# Mutations in a minibinder against DNA polymerase III subunit delta

The starting design was an 88-residue helical minibinder, modelled against DNA polymerase III subunit delta from the Microgenomates group.

Starting design: SGEEFDKIINKYMETGDVEEILNGIKDFSPDDQMKFLNRFLVVVLGGKMEKEKSKLFKEMFLSARKYAKTKEEVLAEIKRIINVLMSN

Target: METSFLTSHLLLTSGNMKTAATEYLQEKWSIESDFYPHLAWFGEEESALKIATVRNLQEHLSFAQTAKHPRYVIIIGIDSATIPAQNALLKIVEEPPAHTQLLLVGHELSAILPTIQSRCVLSVKTVAAPETTEAAEIYSQLVGTDIPVALNLAENYTDRAAALTLTVTLLTELHAQLEKRPSEKLREDLKVVISLKRQLEANCNVQLVVEEAFLQLI

Co-folded model of the target and the binder:
Amino acid sequence: METSFLTSHLLLTSGNMKTAATEYLQEKWSIESDFYPHLAWFGEEESALKIATVRNLQEHLSFAQTAKHPRYVIIIGIDSATIPAQNALLKIVEEPPAHTQLLLVGHELSAILPTIQSRCVLSVKTVAAPETTEAAEIYSQLVGTDIPVALNLAENYTDRAAALTLTVTLLTELHAQLEKRPSEKLREDLKVVISLKRQLEANCNVQLVVEEAFLQLI
Amino acid sequence: SGEEFDKIINKYMETGDVEEILNGIKDFSPDDQMKFLNRFLVVVLGGKMEKEKSKLFKEMFLSARKYAKTKEEVLAEIKRIINVLMSN
Repeated sequence: METSFLTSHLLLTSGNMKTAATEYLQEKWSIESDFYPHLAWFGEEESALKIATVRNLQEHLSFAQTAKHPRYVIIIGIDSATIPAQNALLKIVEEPPAHTQLLLVGHELSAILPTIQSRCVLSVKTVAAPETTEAAEIYSQLVGTDIPVALNLAENYTDRAAALTLTVTLLTELHAQLEKRPSEKLREDLKVVISLKRQLEANCNVQLVVEEAFLQLI
Repeated sequence: SGEEFDKIINKYMETGDVEEILNGIKDFSPDDQMKFLNRFLVVVLGGKMEKEKSKLFKEMFLSARKYAKTKEEVLAEIKRIINVLMSN
């Protein structure tokens, strides 16, 4: 009998784990995460992977899957899971259910049990530092909005590093939009974001310079 | 702080007196005075401002940021801005 399990994959990234997994799914298996119906995500970027989440995963896997529609199960934050949670995953990683591909994602290899590591295909993926999706969403909320709304959005940016990250992702986003459809508004907005970057590098008051920039992007 | 800002704003909303604002923020740094103005707009106006007032506010704010340097100069600009926005 030549039936074999789909070997589990372990993906390490220093960047956003969901973004790394999304790109890996596309690159490795040609799966578009927004459209494939047999894709399940477990775990979150900002919190440790809990034993309760592992139990929900086990229940999900109790349902059979057919070869016509392989199932992809993505586990975010394996390196943040407790030893009992990782141990609960061992059998599933070694012998996943038929027609089920597991992808485990984490930041730190040293926090993952060697028994899990030895059963996985190990890959490392570098993702672009910040996601441009957030910048696109913020920009779309700003264009044509009212002043109090723009100022409320700016209140989230009190940390210099976070504000600089935003300016870099906005520059990337606005350049991409300008390449698709040139406009004078986009060119002026690029000047505003470049000026914001310079002010942040010059040790200005962070929230105030972000507020000033957002008012101009309306 | 945001609690301190909100206390001053609430006092203004009770009395309708711009002097409550000016007295409350007179000792803030110029940057904190401008951040207070922005918080005031968010709390008092919510999410809506007339288009003509929006344009005038942007011009007055940007001018104040460029030219008003001392506490006294910033307070004067804030008083003018609030009077324009809250008139009628």

The binder sat on the target through helices 3 and 4 and the loop between them. It covered a nonpolar patch formed by target Ile147, Pro148, Leu151, Leu208 and Leu215. Binder Asn38 hydrogen-bonded to target Glu211, while binder Arg39 and Arg65 formed salt bridges with target Glu155 and Glu212, respectively.

All structures and outcomes were computed rather than measured, with each effect drawn from a comparison of predicted interfaces. Each mutation was made in, and judged against, the parent sequence, meaning the best design up to that round.

## Round 1: N38F

The N38F variant's predicted affinity for the target decreased sharply. Asn38, on binder helix 3, had rested against target Leu151 and hydrogen-bonded to Glu211. With phenylalanine there, the binder could not be placed reliably. The ring could not supply that bond and may also have crowded the site. The starting design remained the parent.

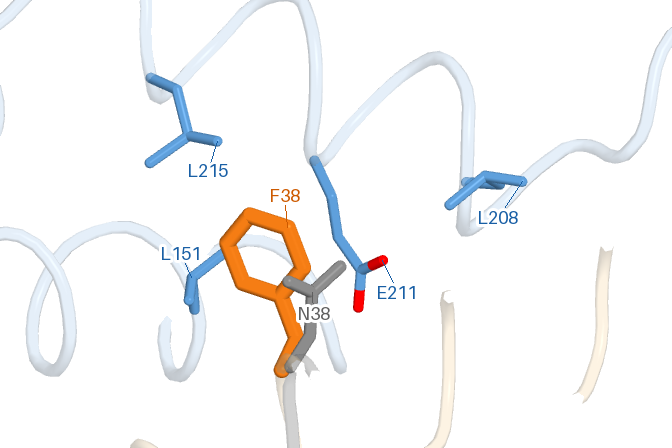
N38F laid onto the earlier pose near target Leu151, Leu208, Glu211 and Leu215, with the old side chain gray, the new one orange and target residues blue. The close-ups each come from a single predicted structure, whose polar contacts are dashed; some don't hold up in repeat predictions, and the text doesn't count them.

## Round 2: K35L

The K35L variant was predicted to gain affinity for the target. Lysine and leucine at this helix 3 position both lay against target Gln207 and Leu208, although binder Asp31 lost touch with target Asn205 in the variant. An uncharged, nonpolar side chain probably suited the Leu208 surface better. K35L was carried forward.

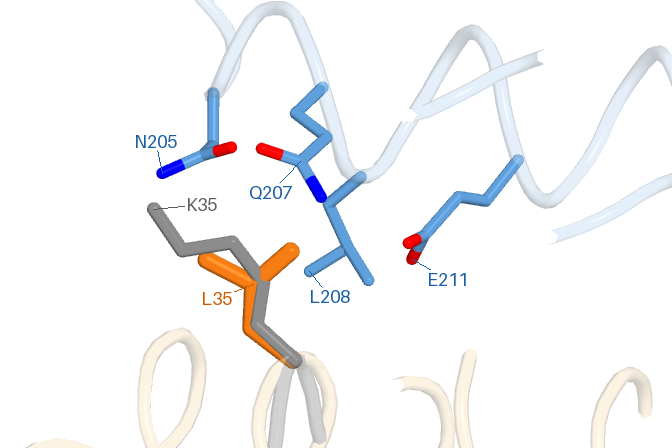
K35L beside target Asn205, Gln207, Leu208 and Glu211.

## Round 3: N38I

When it came to N38I, modelled binding got much worse. Where binder Asn38 had met target Leu151 and Glu211, isoleucine left the binder without a dependable placement. Isoleucine is much closer to asparagine in size than phenylalanine is, so the missing polar amide seemed a likelier cause than bulk alone. The mutation was dropped.

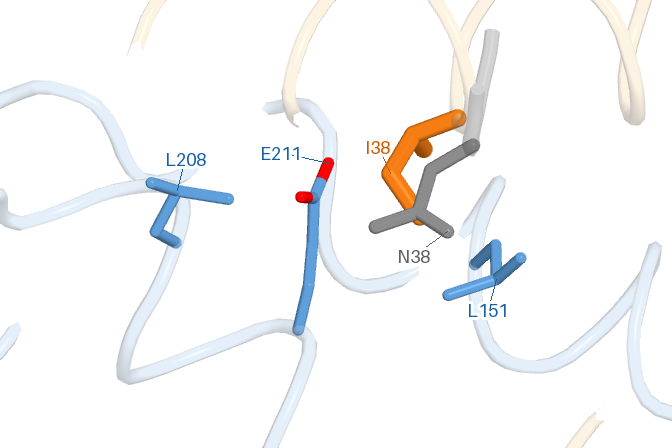
N38I with target Leu151, Leu208 and Glu211.

## Round 4: M49R

For predicted binding to the target, M49R was very harmful. Met49, in the binder loop between helices 3 and 4, had leaned on target Ile147, and the arginine variant gave no trustworthy complex. A charged group may have been poorly tolerated beside this nonpolar part of the target. The parent sequence kept methionine.

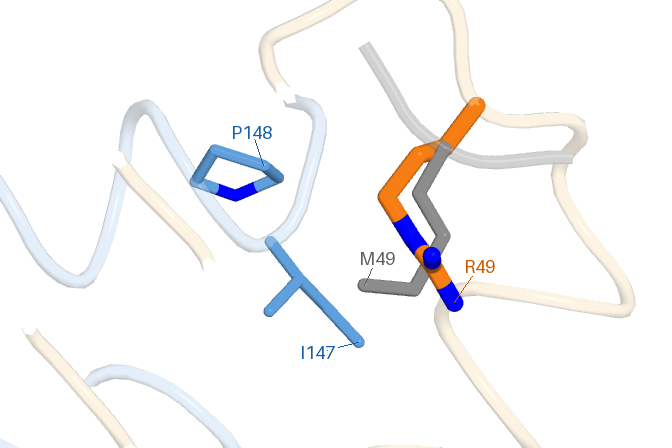
M49R laid onto the earlier pose, near target Ile147 and Pro148.

## Round 5: L45F

Once L45F was introduced, the design became a tighter binder in the prediction. Leu45, at the end of binder helix 3, had sat against target Pro148, which the phenylalanine only grazed. Binder Met49 gained contact with that proline as binder Val42 lost it. These small exchanges did not clearly explain the improvement. L45F joined K35L in the parent sequence.

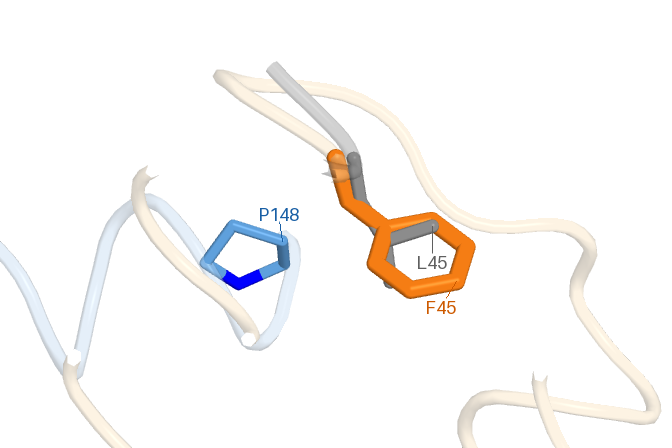
L45F next to target Pro148.

## Round 6: L41V

For the L41V variant, the computed strength of binding grew substantially. Leu41 on binder helix 3 had contacted target Leu151, whereas valine reached both Leu151 and Pro148. The shorter side chain may have let the helix settle more snugly. Binder Met49 lost its contact with target Ile147, suggesting that this particular contact was dispensable. L41V was carried forward with K35L/L45F.

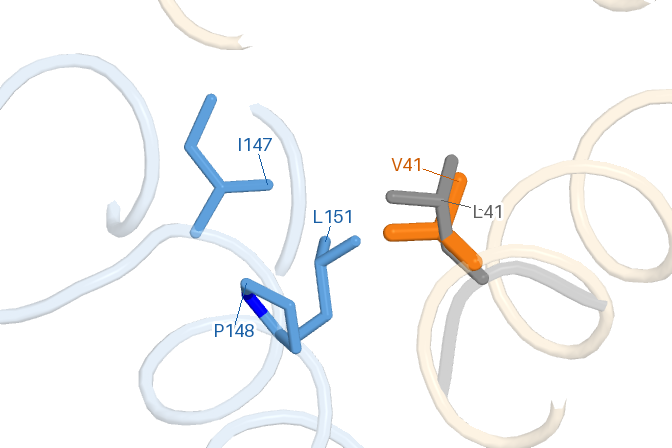
L41V among target Ile147, Pro148 and Leu151.

## Round 7: R65Y

The R65Y variant's predicted affinity decreased. Arg65 on binder helix 4 had lain along target Leu208 and formed a salt bridge with Glu212. The variant adopted a different pose, with its tyrosine against target Ile147 and Pro148. The lost charge pair had probably helped to orient the binder, and arginine was retained.

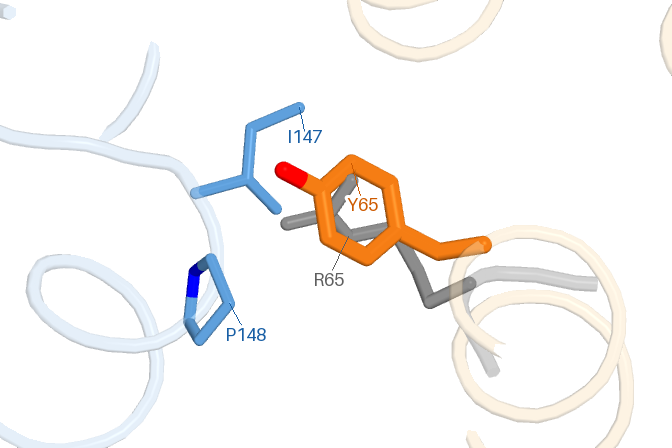
R65Y with target Ile147 and Pro148, the old binder laid onto the new pose.

## Round 8: F61L

The F61L variant was predicted to lose a great deal of affinity. Phe61 on binder helix 4 had covered target Glu212 and Leu215, but leucine only brushed Leu215. Binder Ser54, Phe57 and Leu62 also parted from target Ile147, Leu215 and Gln216, respectively, although binder Lys58 gained a hydrogen bond to the target Leu215 backbone. The large ring apparently helped seat the whole helix, and it stayed in the parent.

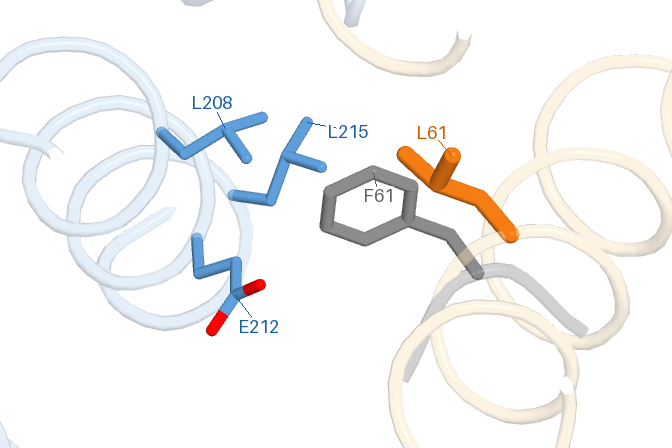
F61L facing target Leu208, Glu212 and Leu215.

## Round 9: D31F

With D31F, modelled binding got far worse. In the parent sequence, Asp31 on binder helix 3 touched both target Asn205 and Leu208, while phenylalanine kept only Leu208. A small polar side chain may have been a better neighbour for the target loop bearing Asn205. The mutation was not kept.

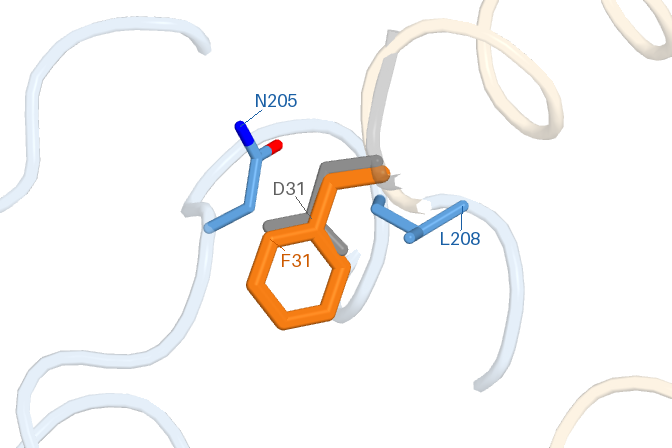
D31F beside target Asn205 and Leu208.

## Round 10: G2R

For predicted binding, G2R was essentially inconsequential. Gly2 on binder helix 1 had made no consistent contact, and arginine added a salt bridge to target Glu155. An exposed charge pair often gains little over contact with water, which may be why it brought no clear benefit. The parent sequence was unchanged.

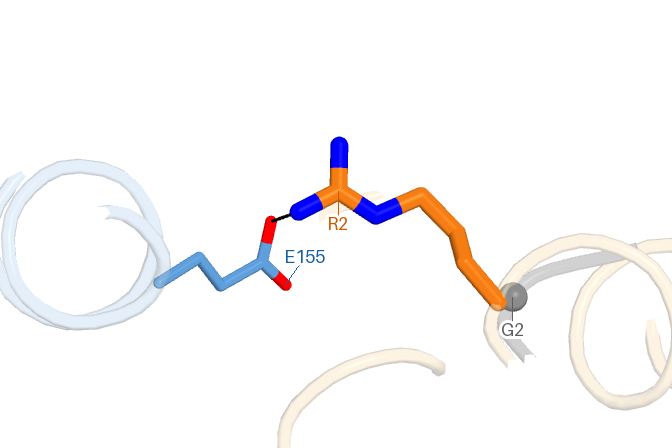
G2R with target Glu155.

## Round 11: N38S

Once N38S was introduced, the design was expected to be a much weaker binder. The contacts of binder Asn38 with target Leu151 and Glu211 gave way to an uncertain placement. Serine can donate a hydrogen bond but was perhaps too short to reach the glutamate, implying that polarity alone was not enough. Asparagine stayed.

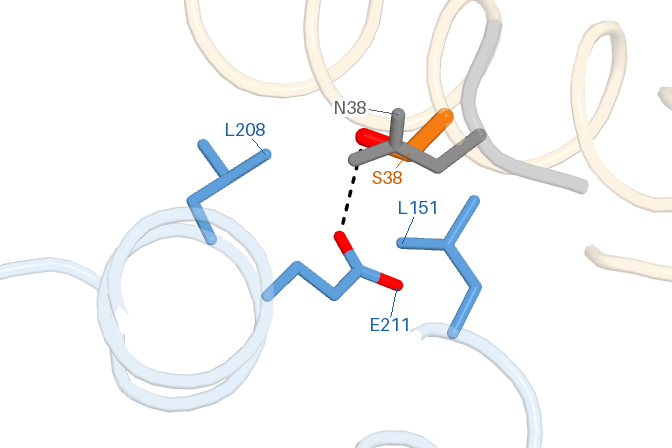
N38S near target Leu151, Leu208 and Glu211.

## Round 12: F57T

For the F57T variant, the computed strength of binding shrank greatly. Phe57 on binder helix 4 had spanned target Ile147, Leu151 and Leu215, of which threonine reached only Ile147. Binder Ser54 and the Met49 backbone gained hydrogen bonds to target Asp146, and binder Lys58 replaced Ser54 against target Ile147. Binder Phe61 and Leu62, however, lost target Glu212. The new polar bonds apparently could not make up for the ring's broad coverage, and the mutation was dropped.

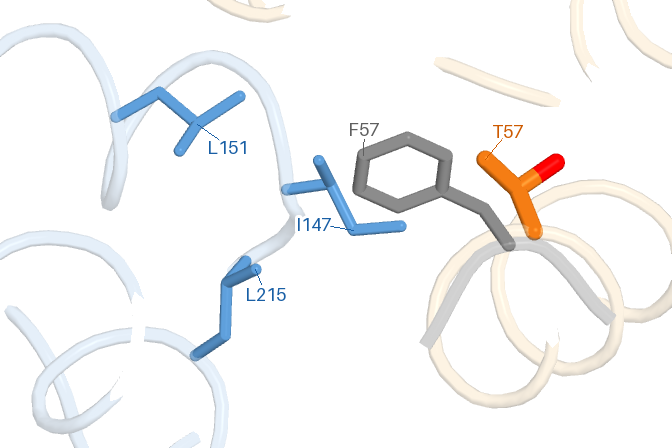
F57T with target Ile147, Leu151 and Leu215.

## Round 13: K48L

The K48L variant's predicted affinity fell steeply. Lys48 in the binder loop had only skimmed target Asp146 and Pro148, yet the leucine variant could not be positioned with confidence. Such light contacts did not account for so large a loss, though attraction between the lysine and Asp146 may have mattered. The parent kept lysine.

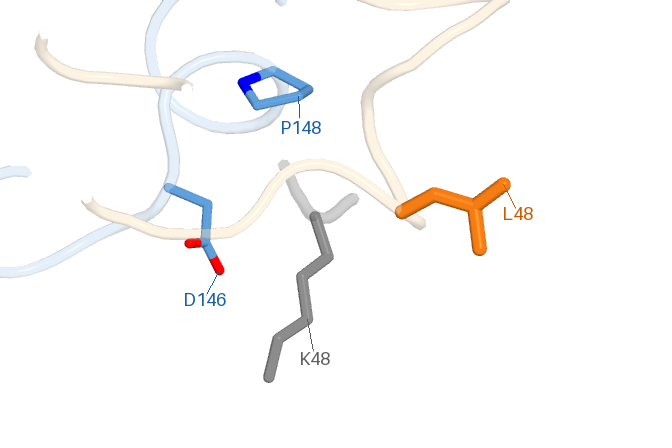
K48L laid onto the earlier pose, near target Asp146 and Pro148.

## Round 14: N38D

The N38D variant was predicted to lose much of its affinity. Unlike binder Asn38, which engaged target Leu151 and Glu211, aspartate held no consistent target contact. It has nearly the same shape, but swaps a hydrogen-bond donor for a negative charge that Glu211 would likely repel. Asparagine was again retained.

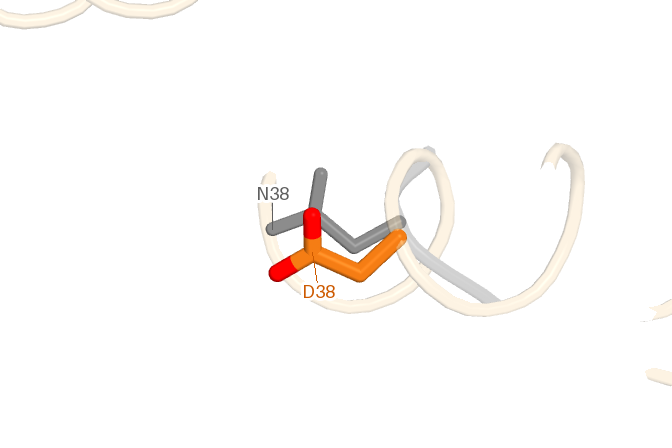
N38D with the old binder laid onto the new pose and no target residue close enough to draw.

## Round 15: G46A

When it came to G46A, modelled binding stayed about where it was. Gly46 in the binder loop had made glancing contact with target Pro148, and alanine made none that persisted. The loop seemed to have room for a methyl group but gained nothing from it. The parent sequence kept glycine.

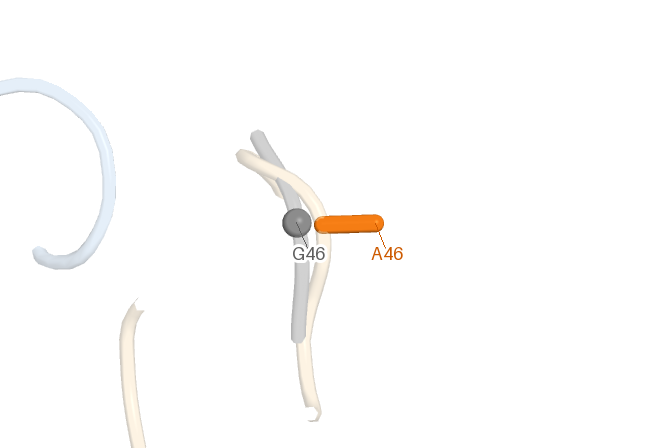
G46A, with no target residue near enough to be shown.

## Round 16: G46P

For predicted binding, G46P was severely harmful. Binder Gly46 had lain just within reach of target Pro148, and proline left no reliable binding arrangement. Since alanine had given up that contact without clear cost, the likelier cause was proline's rigid backbone distorting the loop after helix 3. The mutation was discarded.

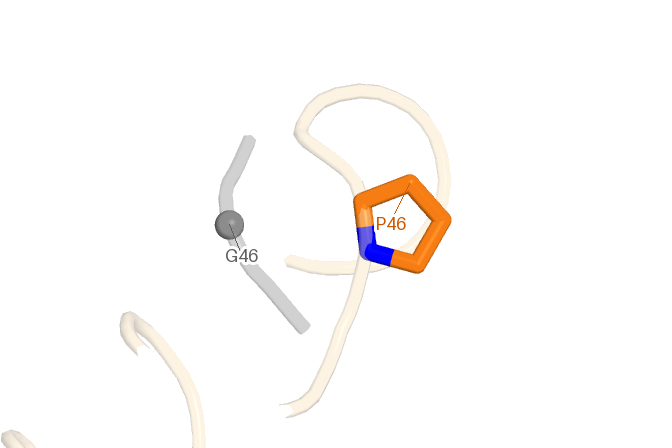
G46P laid onto the earlier pose, with no target residue close enough to draw.

## Round 17: V42E

Once V42E was introduced, the design became a far weaker binder in the prediction. Val42 on binder helix 3 had nestled against target Leu151 and Asn152, whereas the glutamate variant found no convincing fit. Partly burying a negative charge beside Leu151, with target Glu155 nearby, was probably costly. Valine was retained.

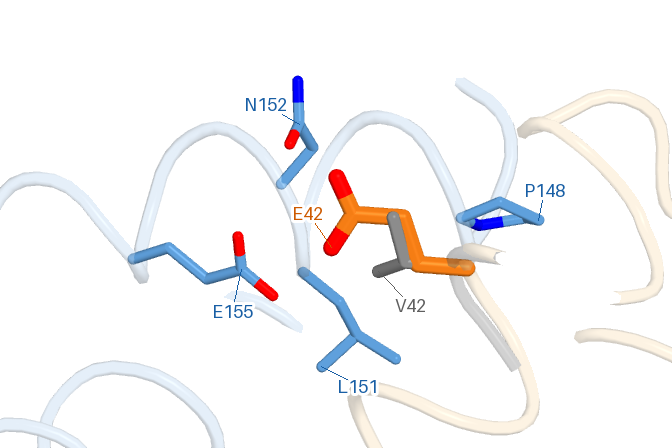
V42E laid onto the earlier pose, with target Pro148, Leu151, Asn152 and Glu155.

## Round 18: L62R

For the L62R variant, the computed strength of binding shrank drastically. Leu62 on binder helix 4 had rested on target Glu212 and Gln216. Arginine made no lasting target contact, the pose shifted, and binder Asp31 lost target Asn205. Despite the neighbouring glutamate, this site seemed to prefer compact nonpolar packing to a long, positive side chain. The parent sequence stood.

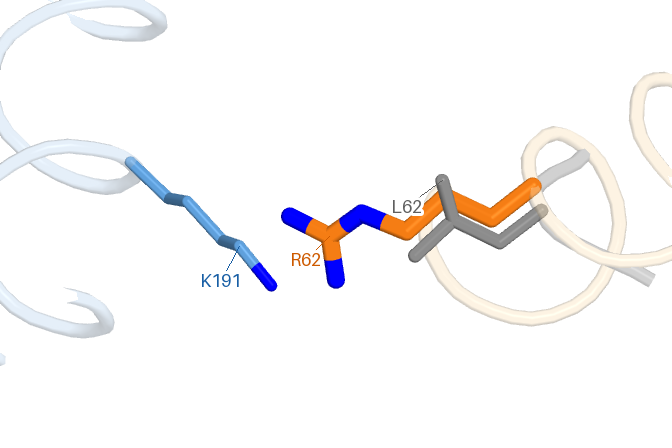
L62R with target Lys191, the old binder laid onto the new pose.

## The final design: K35L/L41V/L45F

The best design overall was K35L/L41V/L45F. It was predicted to bind far better than the starting design, and its interface was modelled with confidence.

Final design: SGEEFDKIINKYMETGDVEEILNGIKDFSPDDQMLFLNRFVVVVFGGKMEKEKSKLFKEMFLSARKYAKTKEEVLAEIKRIINVLMSN

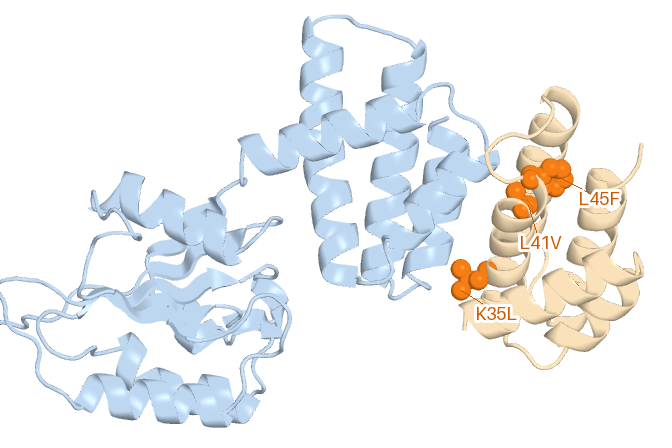
The whole final complex, with the target pale blue, the binder pale orange and the K35L/L41V/L45F side chains as orange spheres.

## What this target wants from a binder

The predictions favored nonpolar side chains sized to each site. On binder helix 4, that meant Phe57 across target Ile147, Leu151 and Leu215, Phe61 over target Glu212 and Leu215, and Leu62 beside target Gln216. On helix 3, it meant Leu35 against target Leu208 and the compact Val41 and Val42 around target Leu151. Phenylalanine was also preferred to leucine at binder position 45, for reasons the contacts left unclear.

Among polar contacts, the predictions favored binder Asn38 as the hydrogen-bond donor to target Glu211, with phenylalanine, isoleucine, serine and aspartate all faring far worse. They also favored keeping binder Arg65 paired with target Glu212, binder Asp31 near target Asn205, and Lys48 in the binder loop. Binder Arg39 kept its salt bridge to target Glu155 but was never varied, and adding a bridge from binder position 2 made little difference.

The changes to avoid, by these predictions, were charges like those tried at binder positions 42, 49 and 62, smaller side chains in place of the rings at 57 and 61, and proline at 46, where glycine and alanine served about equally well.